# Substitutions in a minibinder against a phosphopantetheine-binding protein

The target was a phosphopantetheine-binding protein from Kitasatospora.

Target sequence: MTLESDTTPPWDAAFEDLLRGAVEDLPAGPALHADFDLQAAGLNSMRMVVLLTHIEERYGLVFPDEYLALETFASPGTLWQALVTIGGTG

Starting binder sequence: PSEDEREIEELRRRLEEIFERRDDELARRIRSPYRLLKEQYPEMGDQGEEIKAFLRRLLERLEQ

The predicted pose of the binder on its target:
Amino acid sequence: MTLESDTTPPWDAAFEDLLRGAVEDLPAGPALHADFDLQAAGLNSMRMVVLLTHIEERYGLVFPDEYLALETFASPGTLWQALVTIGGTG
Amino acid sequence: PSEDEREIEELRRRLEEIFERRDDELARRIRSPYRLLKEQYPEMGDQGEEIKAFLRRLLERLEQ
Repeated sequence: MTLESDTTPPWDAAFEDLLRGAVEDLPAGPALHADFDLQAAGLNSMRMVVLLTHIEERYGLVFPDEYLALETFASPGTLWQALVTIGGTG
Repeated sequence: PSEDEREIEELRRRLEEIFERRDDELARRIRSPYRLLKEQYPEMGDQGEEIKAFLRRLLERLEQ
């Protein structure tokens, strides 16, 4: 019987580096789950805006208005999925 | 209105005027974080100096 589990995060190292620059109290890499509550960990409104700026610069994209909401920045998973959808690399 | 609110409103007004005239790639890249910040105003509390510094940086990028 083979049991396979993929705990590798869907995002790349550059994305994780941007998150860690915006939020200081993130758990260590394996514990940073896709549903981790970024706002409870200190991603306040100003840090969120700065993070958006860095993401747009790093990935060469512009978030549409519909993605400019608190829920987009709720977790690494929601933010990464938005980035993938906007960038069309999905 | 406080002194911070007045200054923030003036900075916002300058940015809004630029966005009405420009729709190039630089303007669109700066408009996104500006619009997110605008949505967050009621929740930012006493972050007036950080907001002003951020808005000034946006203007500098547009006016260089």

Every structure and binding outcome described here came from computation rather than experiment.

## Step 1: glutamate 43 to arginine

The predicted effect of changing binder glutamate 43 to arginine was an improvement over the starting design. Glu43, in helix 2, had only grazed the target's Ser45, and Arg43 grazed both Ser45 and Leu70. Such light contact hardly explained the gain, though replacing a negative charge with a positive one may have suited this acidic target. The variant became the working design.

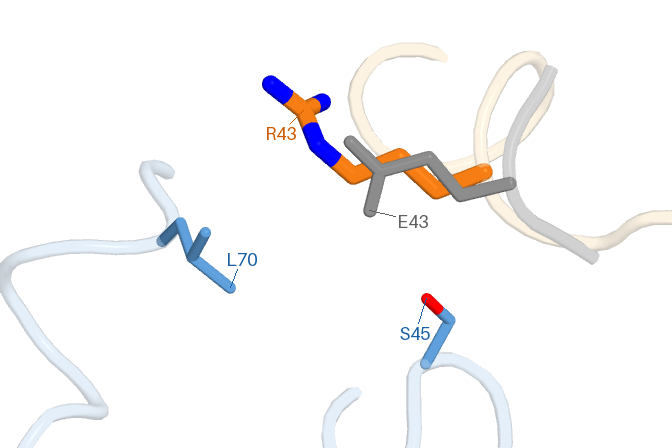
Glutamate 43 to arginine near target Ser45 and Leu70, with the old side chain gray, the new one orange and target residues blue. These views use one predicted model apiece and draw its polar contacts as dashes; some don't hold up in repeat predictions, and the text doesn't count them.

## Step 2: proline 33 to alanine

The proline 33 to alanine variant was predicted to be a much weaker binder than the working design. Pro33, in helix 2, had rested against the target's Leu52, whereas the alanine variant could not be placed reliably on the target. Proline's ring both offers a nonpolar surface and restrains the backbone, and either role may have mattered. Pro33 was kept.

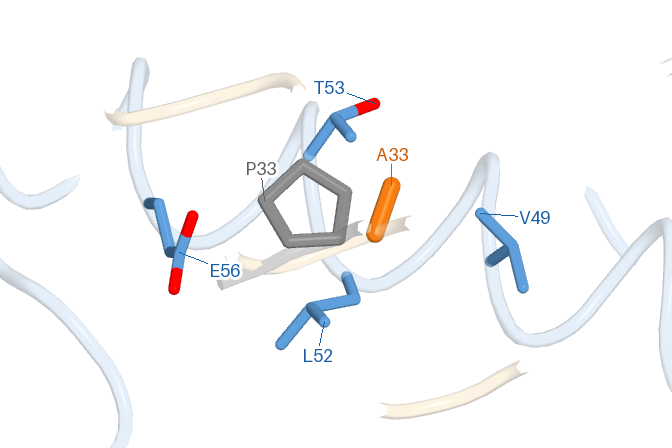
Proline 33 to alanine, with target Val49, Leu52, Thr53 and Glu56.

## Step 3: glutamine 47 to asparagine, isoleucine 51 to threonine, phenylalanine 54 to methionine

With glutamine 47 changed to asparagine, isoleucine 51 to threonine and phenylalanine 54 to methionine, the modelled binder appeared to fall far short of the working design. Gln47, in a loop, had brushed target Asn44 and Met46. In helix 3, Ile51 had brushed Met46, and Phe54 had packed against Met46 and Val49. No dependable complex emerged. Reduced hydrophobic bulk was a plausible cause, but no single substitution could be blamed, and all were dropped.

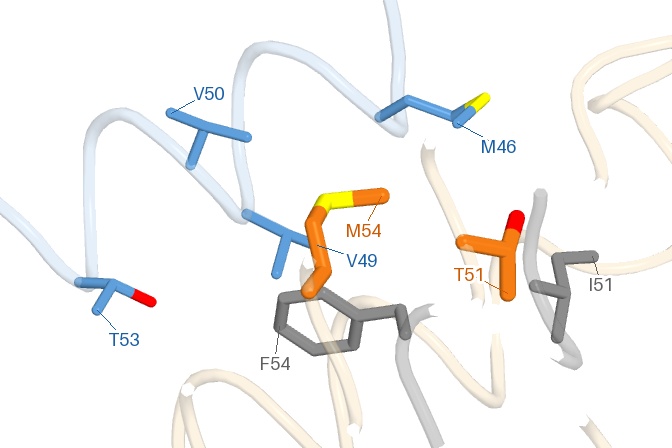
Phenylalanine 54 to methionine and isoleucine 51 to threonine, with target Met46, Val49, Val50 and Thr53.

## Step 4: proline 33 to arginine

The proline 33 to arginine variant was predicted to bind the target far worse. Pro33 had contacted target Leu52, and with arginine the binding mode became uncertain. Since small alanine and long, charged arginine both fared badly, the position seemed to depend on proline's particular shape or rigidity. The working design was unchanged.

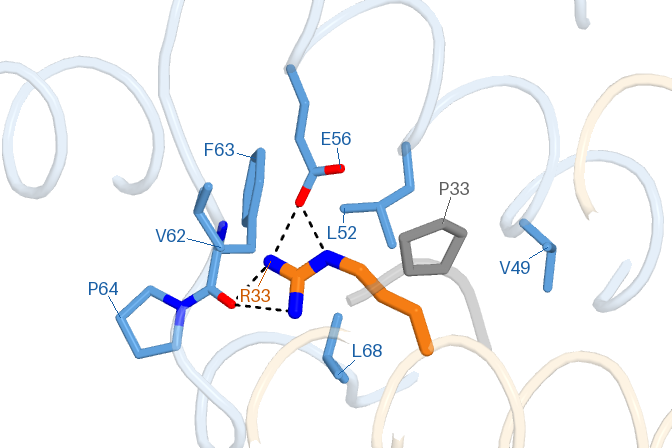
Proline 33 to arginine, with target residues including Leu52, Glu56, Val62 and Phe63.

## Step 5: leucine 37 to lysine

After leucine 37 was changed to lysine, the binder was expected to bind much more loosely. Leu37, in helix 2, had sat against the target's Val49, and the lysine variant found no convincing placement. Burying a charge against valine would cost favorable interactions with water and return little, which probably accounted for the loss. Leu37 stayed.

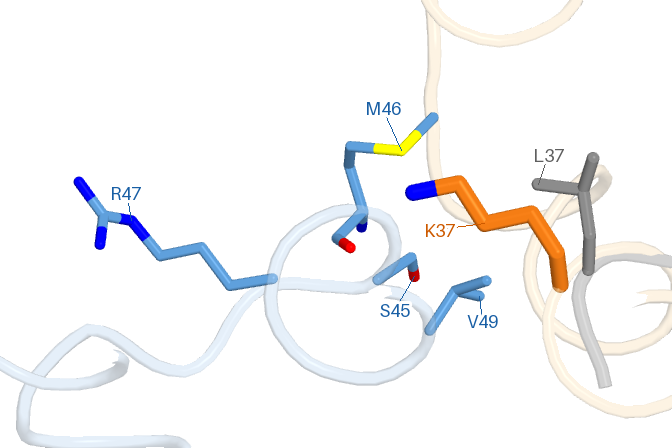
Leucine 37 to lysine, laid onto the earlier design's pose, with target Ser45, Met46, Arg47 and Val49.

## Step 6: aspartate 46 to glycine

For the aspartate 46 to glycine variant, the computed strength of binding grew. Neither residue at this binder loop position made lasting contact with the target, so the contacts offered no explanation. Glycine may have eased the loop's turn, or losing a negative charge may have helped. Gly46 was carried forward.

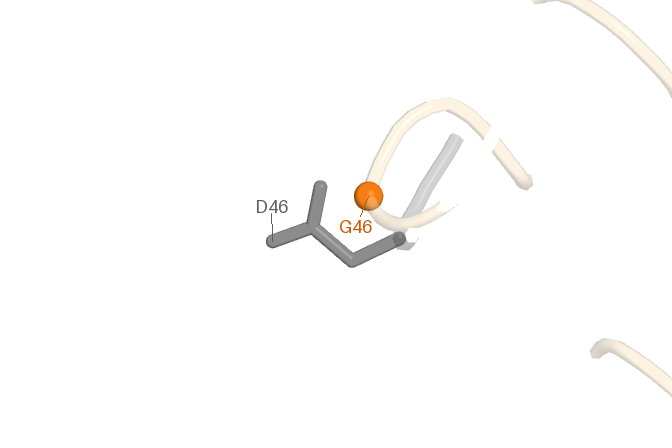
Aspartate 46 to glycine, with no target residue near enough to be drawn.

## Step 7: phenylalanine 54 to tyrosine

Judged against the working design, changing phenylalanine 54 to tyrosine reduced predicted binding. Phe54 had covered target Met46, Val49 and Val50. Tyr54 kept Met46 and Val49 and formed a hydrogen bond to Thr53, but lost Val50. The new bond apparently did not repay the cost of bringing a hydroxyl onto this hydrophobic patch. Phe54 was retained.

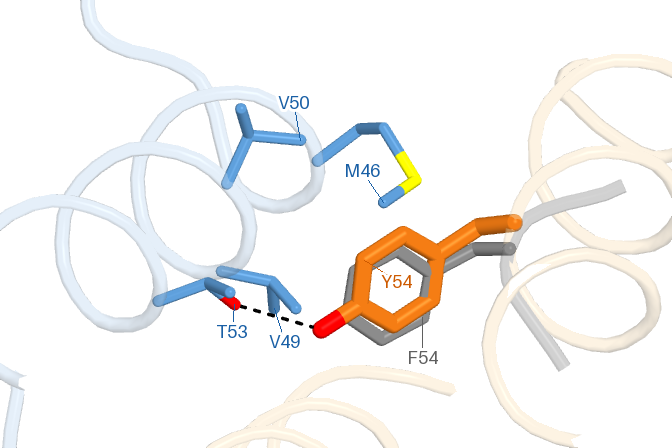
Phenylalanine 54 to tyrosine, with target Met46, Val49, Val50 and Thr53.

## Step 8: leucine 36 to isoleucine

The leucine 36 to isoleucine variant was a far weaker binder than the working design in the predictions. Leu36, in helix 2, had nestled among the target's Met48, Val49, Leu52, Leu68 and Phe73; isoleucine left no trustworthy pose. Isoleucine is similarly hydrophobic but branches closer to the backbone, suggesting that this pocket selected for shape. Leu36 remained.

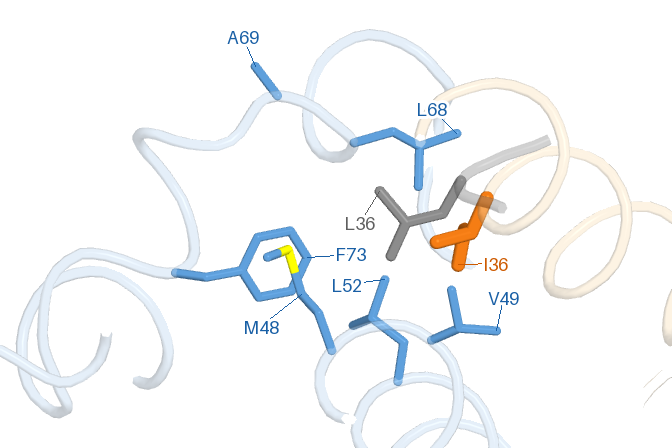
Leucine 36 to isoleucine, with target Met48, Val49, Leu52, Leu68, Ala69 and Phe73.

## Step 9: leucine 37 to methionine, glutamate 39 to leucine, glutamine 40 to asparagine

With leucine 37 changed to methionine, glutamate 39 to leucine and glutamine 40 to asparagine, all in helix 2, the binder was predicted to underperform the working design by a wide margin. Met37 preserved the packing on target Val49, and Asn40 the hydrogen bond and packing with Ser45. Leu39 skimmed target Leu68 and Ala69, where Glu39 had skimmed only Leu68. Elsewhere, binder Phe54 lost target Val50. These modest shifts did not explain so large a drop, and the substitutions were discarded together.

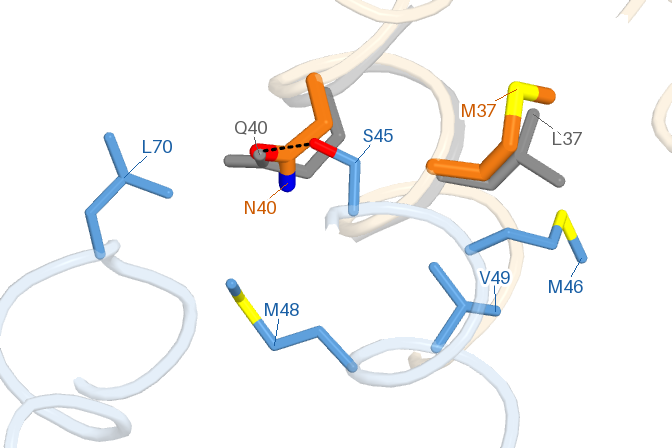
Glutamine 40 to asparagine and leucine 37 to methionine, with target Ser45, Met46, Met48, Val49 and Leu70.

## Step 10: glutamate 39 to tyrosine

The glutamate 39 to tyrosine variant bound the target better in the model. Glu39 had scarcely reached target Leu68, while Tyr39 packed against Leu68 and Asp65 and hydrogen-bonded to Asp65. The gain plausibly came from replacing a negative charge near that aspartate with a hydrogen-bond donor that also supplied packing surface. Tyr39 entered the working design.

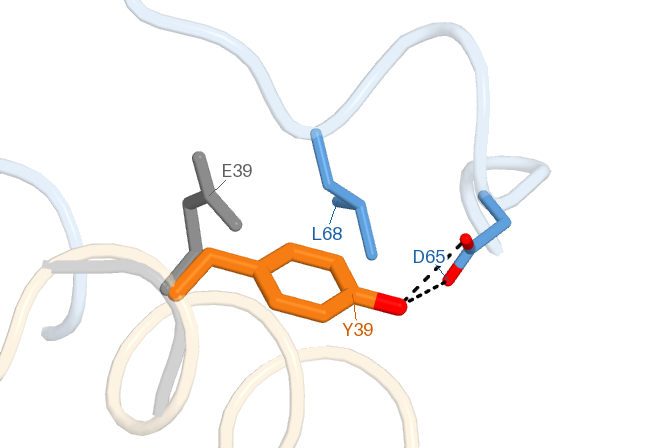
Glutamate 39 to tyrosine, with target Asp65 and Leu68.

## Step 11: arginine 35 to tyrosine

After arginine 35 was changed to tyrosine, predicted binding was much looser. Arg35, in helix 2, had lightly touched target Asp65 and Leu68, and Tyr35 brushed only Leu68. Binder Tyr39 lost its hydrogen bond and packing with Asp65, which instead formed a salt bridge with binder Arg31. The damage therefore seemed partly indirect, arising from disturbance of a neighbor. Arg35 was kept.

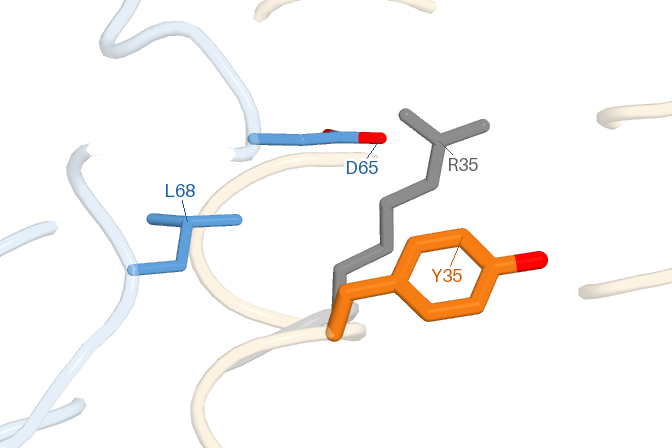
Arginine 35 to tyrosine, with target Asp65 and Leu68.

## Step 12: leucine 37 to asparagine

For the leucine 37 to asparagine variant, the expected strength of binding shrank sharply. Leu37 had packed against target Val49, but the variant had no well-defined position on the target. Neutral asparagine fared like charged lysine, whereas methionine had preserved the contact, albeit in a variant that also did poorly. This suggested that Val49 needed a nonpolar partner. Leu37 stayed.

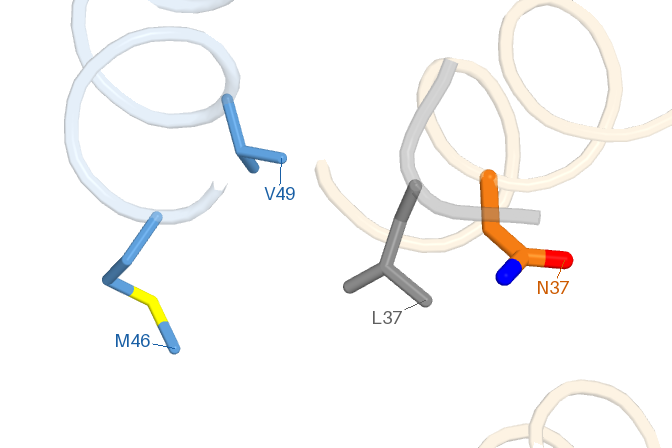
Leucine 37 to asparagine, with target Met46 and Val49.

## Step 13: glutamate 9 to alanine, tyrosine 39 to arginine, leucine 58 to methionine

The combined effect of changing glutamate 9 to alanine, tyrosine 39 to arginine and leucine 58 to methionine was an improvement in computed binding. Binder positions 9 (helix 1) and 58 (helix 3) had no steady target contact before or after. Arg39 traded tyrosine's packing and hydrogen bond for a salt bridge with target Asp65 and hydrogen bonds to the backbone of Asp65 and Leu68. Binder Pro33 also gained packing on target Thr53, and binder Arg35 on Leu68.

Arginine's positive, hydrogen-donating tip suits a carboxylate beside backbone carbonyls, but its contribution was not isolated. All three substitutions were carried forward.

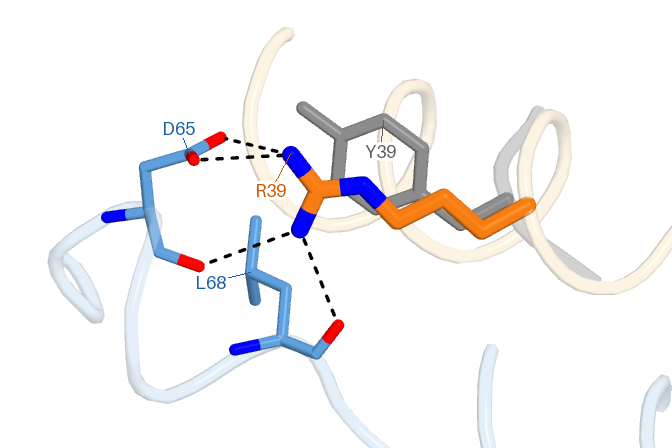
Tyrosine 39 to arginine, with target Asp65 and Leu68.

## Step 14: arginine 12 to methionine

The arginine 12 to methionine variant was predicted to be a stronger binder than the working design. Neither side chain at this helix 1 position engaged the target steadily, but binder Ser32 gained a hydrogen bond to the backbone of target Phe63. A small adjustment of the binder's fold might have been responsible, though the link was unclear. Met12 was adopted.

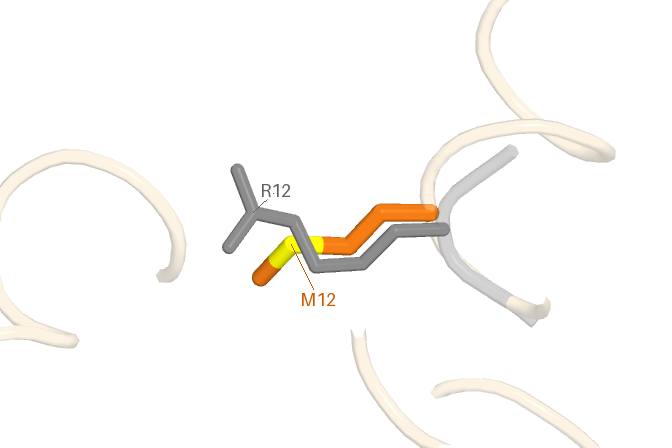
Arginine 12 to methionine, with no target residue close enough to show.

## Step 15: glutamine 40 to aspartate

With glutamine 40 changed to aspartate, the binder appeared in the model to underperform the working design. Asp40 kept glutamine's hydrogen bond and packing with target Ser45 but no longer reached Leu70. Binder Ser32 and Arg35 also lost packing on target Leu68, and binder Leu36 on Leu52. The shorter, charged side chain may have unsettled how helix 2 lay against the target. Gln40 was retained.

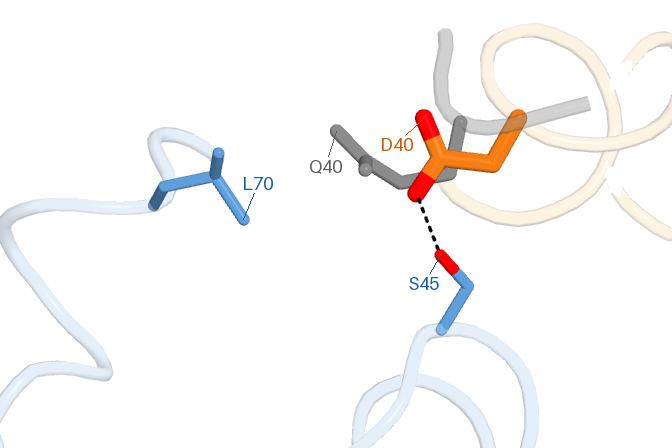
Glutamine 40 to aspartate, with target Ser45 and Leu70.

## Step 16: arginine 29 to tryptophan

The arginine 29 to tryptophan variant was computed to bind the target worse. Arg29, in helix 2, had lain against target Glu56, whereas Trp29 packed on Val62 instead. The new hydrophobic contact apparently did not make up for removing a positive side chain from beside the glutamate. Arg29 remained.

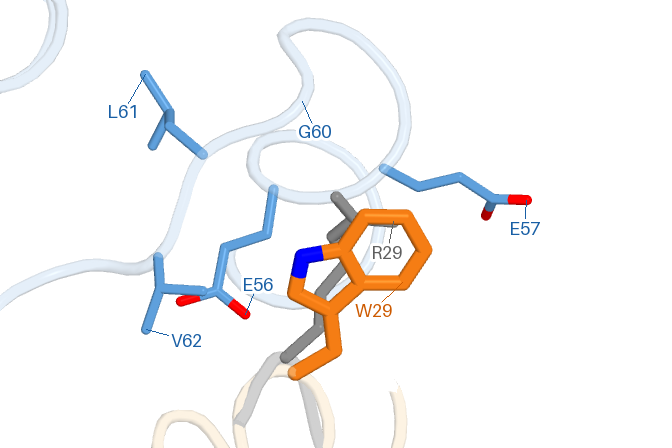
Arginine 29 to tryptophan, with target Glu56, Glu57, Gly60, Leu61 and Val62.

## Step 17: arginine 29 to valine, proline 33 to alanine, glutamate 50 to leucine

After arginine 29 was changed to valine, proline 33 to alanine and glutamate 50 to leucine, the binder was predicted to bind far more loosely. Arg29 had contacted target Glu56, Pro33 had contacted Leu52 and Thr53, and Glu50, in helix 3, had contacted Met46. The variant gave no credible complex. Ala33 alone had done the same in step 2, so little could be learned about the other substitutions. None was kept.

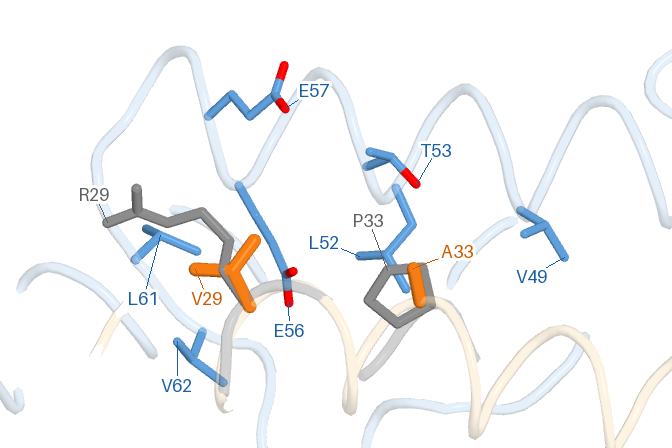
Arginine 29 to valine and proline 33 to alanine, laid onto the earlier design's pose, with target residues including Leu52, Thr53 and Glu56.

## The final design

The best design was the one from step 14, carrying Ala9, Met12, Arg39, Arg43, Gly46 and Met58. It was predicted to bind far better than the starting design, with a confidently modelled interface.

Final binder sequence: PSEDEREIAELMRRLEEIFERRDDELARRIRSPYRLLKRQYPRMGGQGEEIKAFLRRMLERLEQ

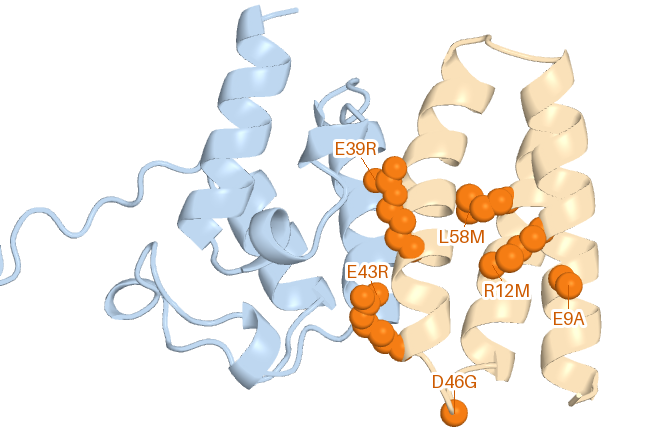
The final complex, with the target pale blue, the binder pale orange and side chains that differ from the start shown as orange spheres.

## What the predictions favored against this target

The predictions favored a closely fitted hydrophobic center, carried mainly by binder helix 2. Leucine at position 36 filled the pocket of target Met48, Val49, Leu52, Leu68 and Phe73. Proline at 33 met target Leu52 and Thr53, leucine at 37 met Val49, and phenylalanine at 54 covered Met46 and Val49. Binder Met44 and Glu50 added packing on target Met46.

Around this center, they favored positive charges and hydrogen-bond donors. Binder Arg35 and Arg39 paired with target Asp65, and tyrosine also served at 39. Binder Arg29 and Ser32 met target Glu56, with Ser32 also bonding to the Phe63 backbone, while binder Arg61 paired with target Glu57. Glutamine at 40 spanned target Ser45 and Leu70. Arg43, Gly46 and Met12 helped with little or no direct contact.

On the binder, the predictions argued against replacing Pro33, against isoleucine at 36, polar side chains at 37, aspartate at 40 and tyrosine at 54, and against trading the arginines at 29 and 35 for aromatic rings.